Client: My target is the [ribosomal protein bS18]-alanine N-acetyltransferase from Eubacteriales: MEQEKITIRKMNIEDIPAVFEIEQSIFSIPWSEKSFKDSLESENTNFVVALCNDEIVGYIGMYVFGEEADISNVAVSLKHRRKHIAQNMLDYIFDWSQNKKIKNLTLEVRETNVPAIKLYEKNGFKEAGIRKDYYEKPKENAVIMWKQNL

My starting design is a 93-residue minibinder: MKEEEKSKAFRELKKVRDELVKKLREKGLDKKEIVVNTLFYTAEKAIGKLSKKMVLNAMKIFVMKEARDSGVSKDELLEVYEKIKKIIEKAYA

Folding the sequences together gives this model.
């Protein structure tokens, strides 16, 4: 029985079609392929993909503002909704962030996404506020979370 | 960037933000107000810490994120971005 292998690496242009398919399956108002391309060409971003047996199964995108960074995307393919894929991507991001001297990370998550909130809490994120009715389709609060002192 | 130029940019950003927020508040557009405030805070975080090019790219990407997540019109957010962009370009001149 062949062992499942998970690899995390920087996103590149050739990954965008597969990333876009995941984005469309998860978000009601998805980014375009052009939006991903523009993000990859920016100097103050870090976009990575997770591969399982050479298939792209998830991605994280983040924007760096000096010693702080905003995580804009955390997505795992619906077919691979296992905690270890998201955890592996977060571990990669934390290591990368420490090497870049980033001290604080922030993200927003749907208030009803309890599994994601628990994963973030396990990884040192703490609730810092609420953006009322921020999300659409369906309308829902966003929970703002921070991981500080990396 | 010189401290005086940074301070002037923050004052101009505050003036434009306050005008936009007042109009949104008068119309009861609470979500748009929150998203617009977030765009201005993003610019304030980045000015003086990043190059002009990096600030403007970050702002455009943030517009895309806010439109995706909040459902506020991307075109409306791009109009706000253009007002912020003019201030940023002047500050980095």
């Amino acid at each position: 029985m062949e062992q499942e292998k998970i690899t995390i690496r920087k996103m590149n242009i050739e990954d965008i079609p597969a990333v876009f398919e995941i984005e469309q399956s998860i978000f009601s108002i998805p980014w375009s392929e052009k939006s991903f391309k523009d993000s990859l060409e920016s100097e103050n971003t870090n976009f990575v993909v997770a591969l399982c047996n050479d298939e792209i199964v998830g991605y994280i995108g983040m924007y760096v503002f000096g010693e702080e960074a905003d995580i804009s995307n955390v997505a795992v393919s619906l077919k691979h909704r296992r905690k270890h894929i998201a955890q592996n991507m977060l571990d990669y991001i934390f290591d990368w962030s420490q090497n870049k001297k980033i001290k604080n990370l922030t993200l927003e998550v749907r208030e009803t996404n309890v599994p994601a909130i628990k994963l973030y809490e396990k990884n040192g994120f703490k609730e810092a506020g609420i953006r009322k009715d921020y999300y659409e389709k369906p309308k829902e609060n966003a929970v703002i979370m921070w991981k500080q002192n990396l | 960037m010189k401290e005086e130029e940074k301070s002037k940019a923050f004052r101009e950003l505050k003036k434009v933000r306050d005008e936009l927020v007042k109009k949104l508040r008068e119309k009861g557009l609470d979500k748009k107000e929150i998203v617009v405030n977030t765009l201005f805070y993003t610019a304030e975080k980045a000015i003086g810490k990043l190059s002009k090019k990096m600030v403007l790219n970050a702002m455009k990407i943030f517009v895309m994120k806010e439109a995706r997540d909040s459902g506020v019109s991307k075109d409306e957010l791009l109009e706000v971005y253009e007002k912020i962009k003019k201030i940023i370009e002047k500050a980095y001149a």

How does it sit?

Consultant: It binds through helices 2 and 3 in the model. All structures and binding effects here are computed, not measured. Binder Thr42, Ala46 and Ala58 gather around target Phe65, while binder Glu66, Asp69 and Ser70 lie against target Tyr134. Binder Lys45, Lys65, Glu66 and Arg68 form salt bridges with target Asp70, Glu108, Arg131 and Glu23, respectively.

Client: Call the best design so far the template. What is expected of I61H?

Consultant: Likely comparable binding, so the template stays. In helix 3, Ile61 rests on target Tyr63. Histidine keeps that contact, reaches target Trp31 and hydrogen-bonds to target Ser72. The cost of burying a polar ring may cancel those gains.

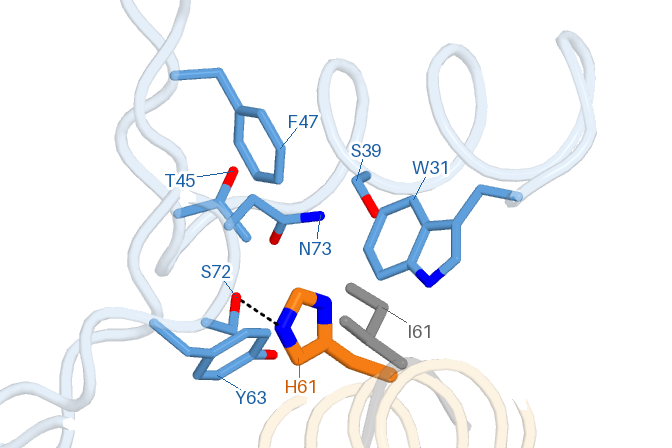
I61H near target Trp31, Tyr63 and Ser72, with the old side chain gray, the new one orange and target residues blue. The close-ups each come from a single predicted structure, whose polar contacts are dashed; the text goes by what most predictions agree on, which may be fewer bonds.

Client: Does the design with I34D and A58F hold on more tightly?

Consultant: The prediction is yes, and it becomes the template. In helix 2, Ile34 only grazes target Arg131, whereas aspartate forms a salt bridge with it. In helix 3, phenylalanine extends Ala58's contact with target Phe65 to target Tyr63. Either edit could be responsible.

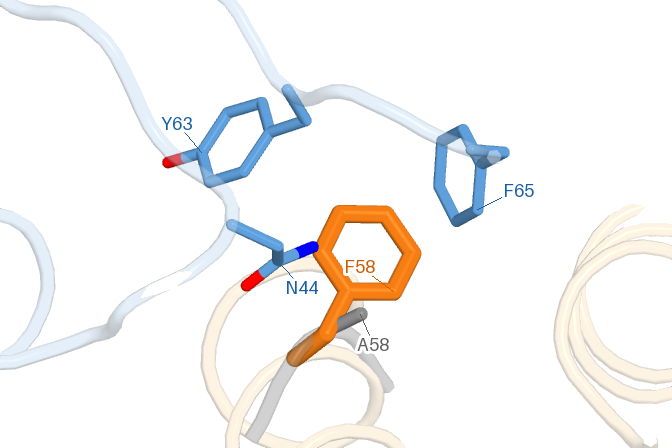
A58F beside target Asn44, Tyr63 and Phe65.

Client: What does R68H do to binding?

Consultant: Negative, and strongly so in the prediction. In helix 3, Arg68 pairs with target Glu23, hydrogen-bonds to the backbone of target Ser72 and lies along target Phe27, Ile29, Pro30 and Trp31. The histidine design cannot be placed reliably, perhaps because a shorter, mostly neutral side chain cannot do those jobs. Arg68 stays.

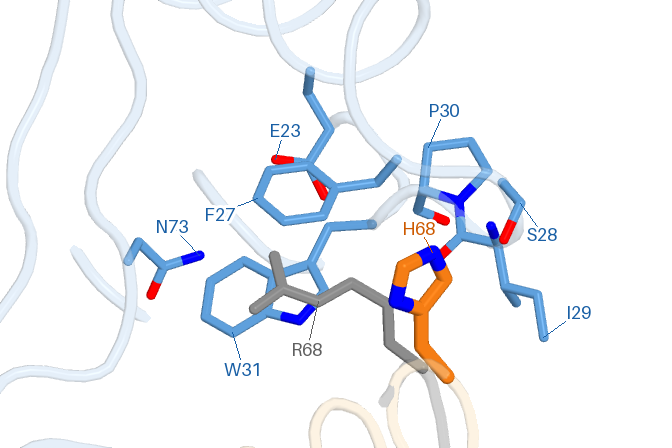
R68H laid onto the template's pose, near target Glu23, Phe27 and Trp31.

Client: How should L50N with F62R compare with the template?

Consultant: Binding likely improves, and both edits carry forward. In helix 3, Phe62 has no consistent partner, but arginine bridges to target Asp70 and Glu108, despite the like charge of target Arg131 nearby. In the loop, Asn50 largely gives up leucine's packing against target Asn44 and Phe65. The salt bridges are a plausible cause, though the edits are not separated.

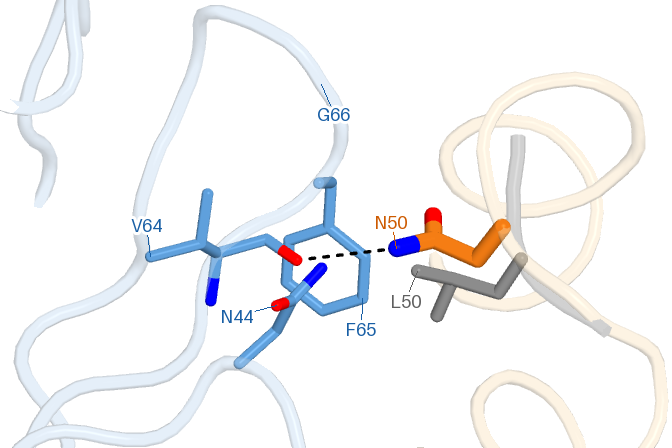
L50N beside target Asn44, Val64 and Phe65.

Client: Does K45Y tighten the grip?

Consultant: Seemingly not; the predicted grip loosens, so Lys45 stays in helix 2. Both side chains lean on target Phe65, but tyrosine trades the salt bridge with target Asp70 for a hydrogen bond to target Glu68. This acidic patch appears to prefer a positive charge.

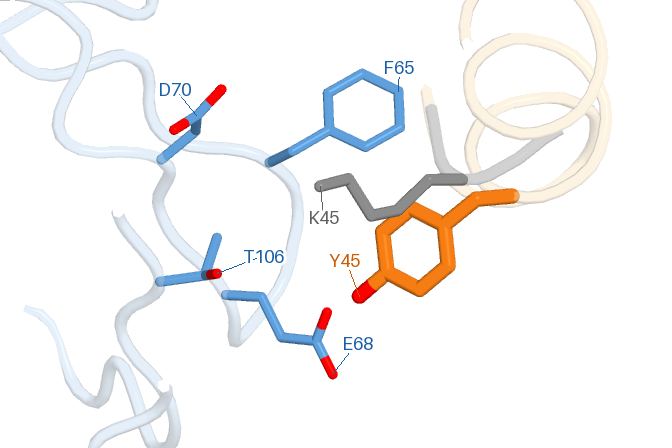
K45Y near target Phe65, Glu68 and Asp70.

Client: What is the effect of M54D?

Consultant: Positive, as modelled, and it joins the template. In helix 3, Met54 rests against target Glu43 and Asn44. Aspartate hydrogen-bonds to that asparagine, which may outweigh repulsion from the glutamate.

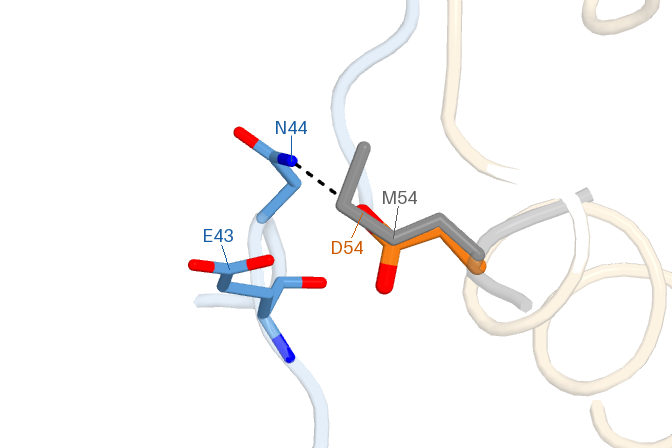
M54D beside target Glu43 and Asn44.

Client: What is the expected outcome of A67L?

Consultant: Binding is likely much impaired, so the template keeps Ala67. This helix 3 residue only brushes target Ile29, and the leucine design yields no dependable binding arrangement. Extra bulk might disturb how the helix sits, but the contacts do not establish why.

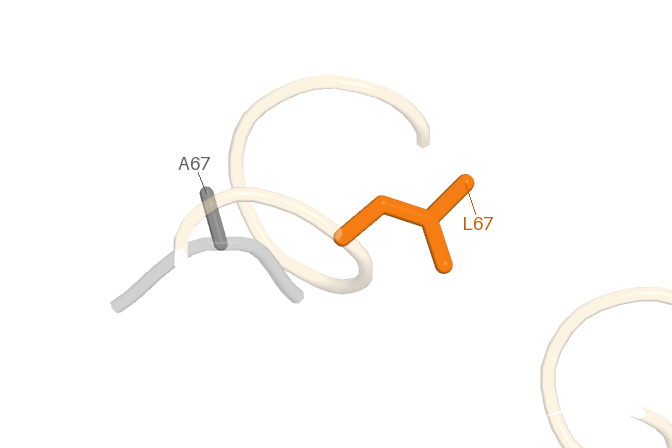
A67L, with no target residue close enough to be drawn.

Client: Does the F58V design hold on more tightly?

Consultant: Seemingly not; its computed grip stays similar, and Phe58 remains. The ring touches target Asn44, Thr45, Tyr63, Val64 and Phe65. Valine keeps only the two aromatic partners, suggesting that the wider reach adds little.

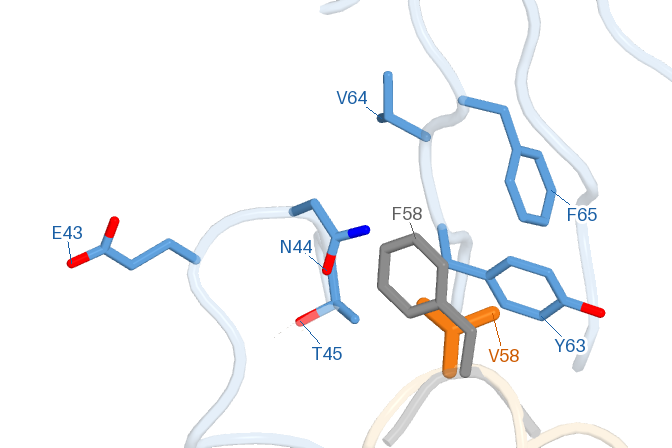
F58V among target Asn44, Tyr63 and Phe65.

Client: And N57I?

Consultant: Positive, by prediction, making this the new template. In helix 3, Asn57 scarcely reaches target Asp38 and Ser42, while isoleucine settles against target Glu41. Binder Lys53 also gains a hydrogen bond to that glutamate's backbone, and binder Ile61 meets target Ser39 and Phe47. Snugger seating may explain the gain, although binder Arg68 loses its bond to target Ser72.

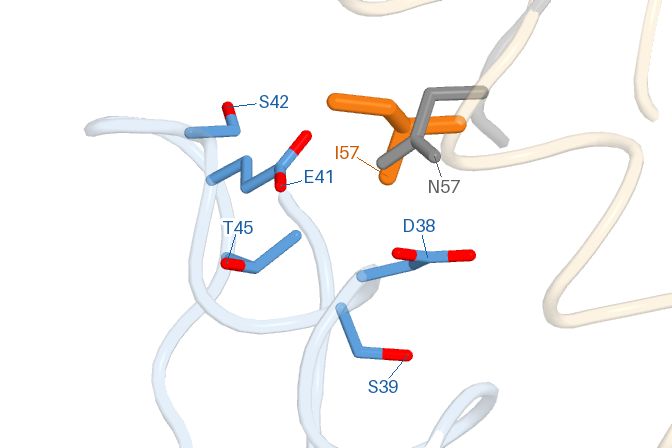
N57I near target Asp38, Glu41 and Ser42.

Client: How is D34I expected to fare?

Consultant: Binding is likely impaired, so Asp34 stays. Restoring isoleucine removes the salt bridge to target Arg131, and binder Thr38 stops packing against that arginine too. This edit isolates position 34 and supports a contribution from the aspartate itself.

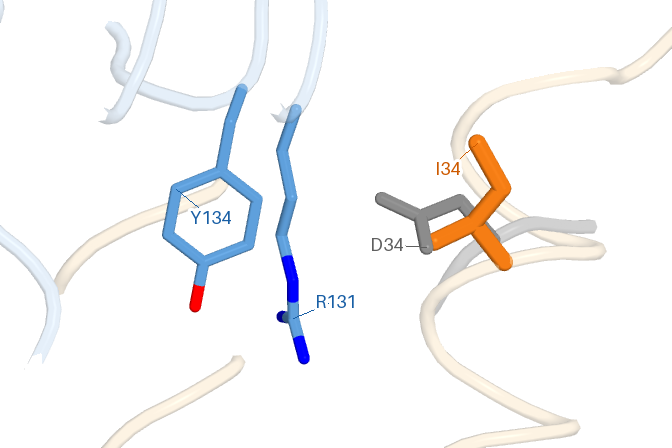
D34I near target Arg131 and Tyr134.

Client: Do K49H and N50V together strengthen the hold?

Consultant: Seemingly not; the modelled hold is similar, and neither is kept. In the binder's loop, histidine retains Lys49's contact with target Phe65 and adds target Gly66. The template's Asn50 by now touches target Phe65 and hydrogen-bonds to the backbone of target Val64, whereas valine only skims them. The loop may be tolerant, or the edits may offset each other.

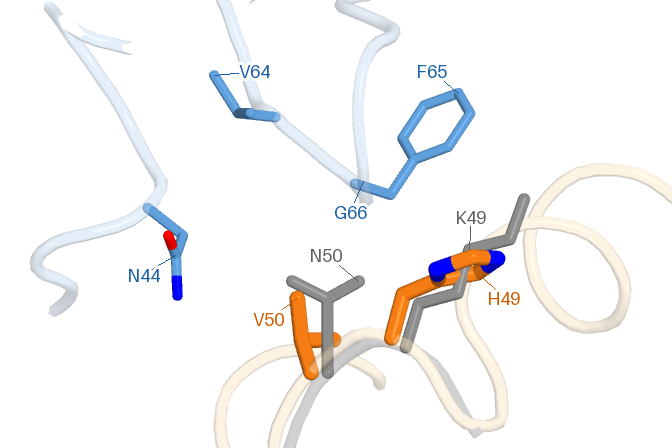
K49H and N50V beside target Val64, Phe65 and Gly66.

Client: What is the verdict on N50W with M64T?

Consultant: Negative, in the prediction, so the template stands. Tryptophan keeps Asn50's contacts and adds target Asn44 and Tyr63. In helix 3, threonine touches target Trp31, as Met64 does. However, binder Lys53 and Ile57 lose contacts with target Glu41. That shift may be the cost, but neither edit can be blamed alone.

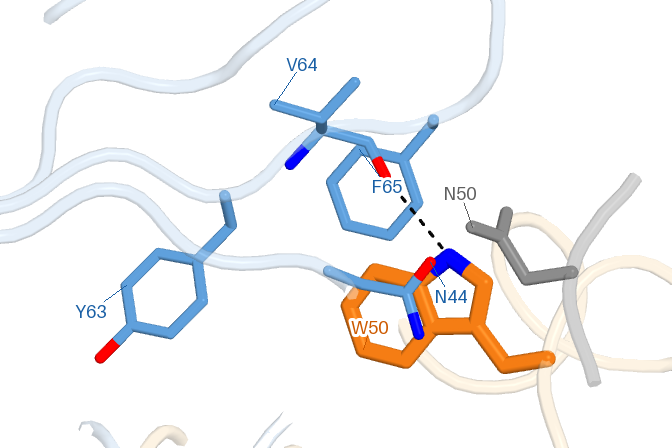
N50W among target Asn44, Tyr63, Val64 and Phe65.

Client: What should I expect from I61V with A67L?

Consultant: Likely much weaker binding, and both are dropped. Valine keeps Ile61's contacts with target Trp31 and Tyr63 but loses target Ser39 and Phe47, while Leu67 now presses on target Ile29. Since A67L alone also fares far worse, it is the main suspect; valine's share is unknown.

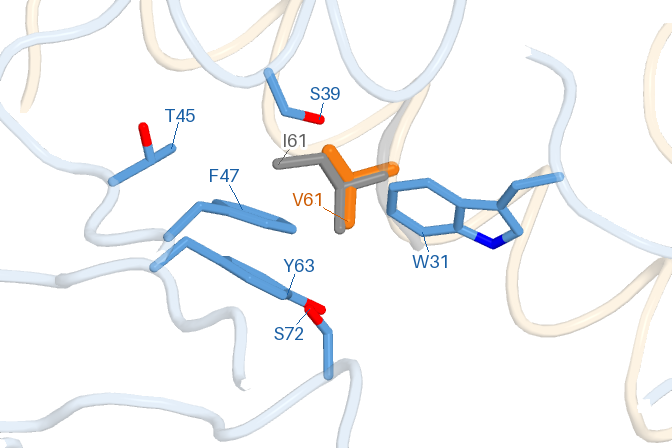
I61V among target Trp31, Ser39, Phe47 and Tyr63.

Client: Does K53E give a tighter grip?

Consultant: Seemingly not; the predicted grip is about the same, and Lys53 stays in helix 3. Glutamate loses lysine's packing and backbone hydrogen bond with target Glu41, so those contacts appear dispensable.

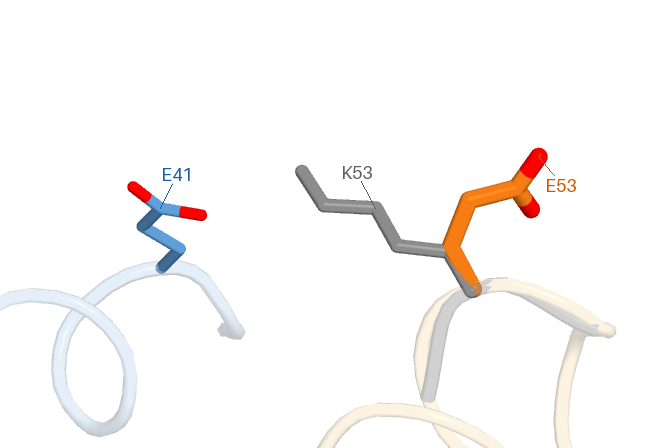
K53E near target Glu41.

Client: What is the effect of T38W?

Consultant: Neutral, as computed, leaving the template unchanged. In helix 2, Thr38 touches and hydrogen-bonds to target Arg131. Tryptophan keeps the packing, loses the bond and reaches target Ile144, apparently an even trade.

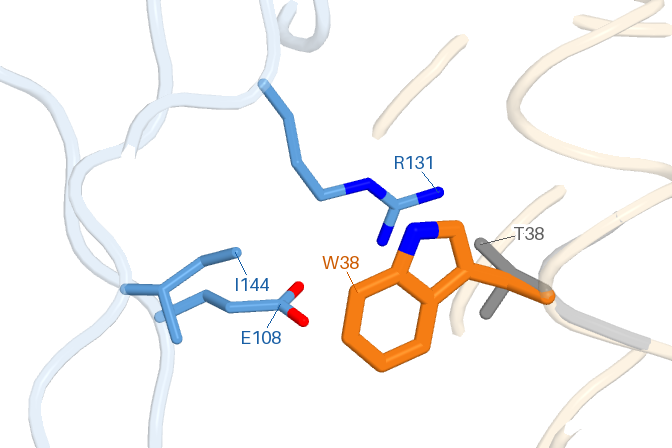
T38W near target Glu108, Arg131 and Ile144.

Client: Which design comes out best?

Consultant: The one carrying I34D, L50N, M54D, N57I, A58F and F62R, predicted to bind far better than the start, with a confidently modelled interface: MKEEEKSKAFRELKKVRDELVKKLREKGLDKKEDVVNTLFYTAEKAIGKNSKKDVLIFMKIRVMKEARDSGVSKDELLEVYEKIKKIIEKAYA

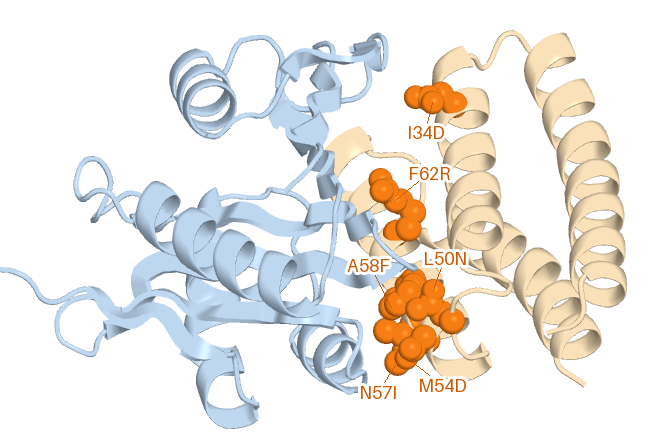
The final complex, with the target pale blue, the binder pale orange and side chains that differ from the start as orange spheres.

Client: What does this target want from a binder?

Consultant: The predictions favor matched charges around a hydrophobic patch. The clearest cases are binder Asp34 facing target Arg131, binder Lys45 facing target Asp70, and binder Arg68 reaching target Glu23 past aromatic rings. Binder Arg62 probably helps at target Asp70 and Glu108, though it is never edited alone.

For packing, they favor isoleucine at binder position 57, with a small hydrogen-bonding aspartate at 54. Near target Tyr63, binder position 58 accepts phenylalanine or valine, and 61 isoleucine or histidine. Binder Lys31, Lys65, Glu66, Asp69 and Ser70 surround target Tyr134, but their importance is untested.

The predictions argue against leucine at binder position 67 and against removing the charges at 34, 45 or 68. Extra contacts alone, as with His61, do not ensure better predicted binding.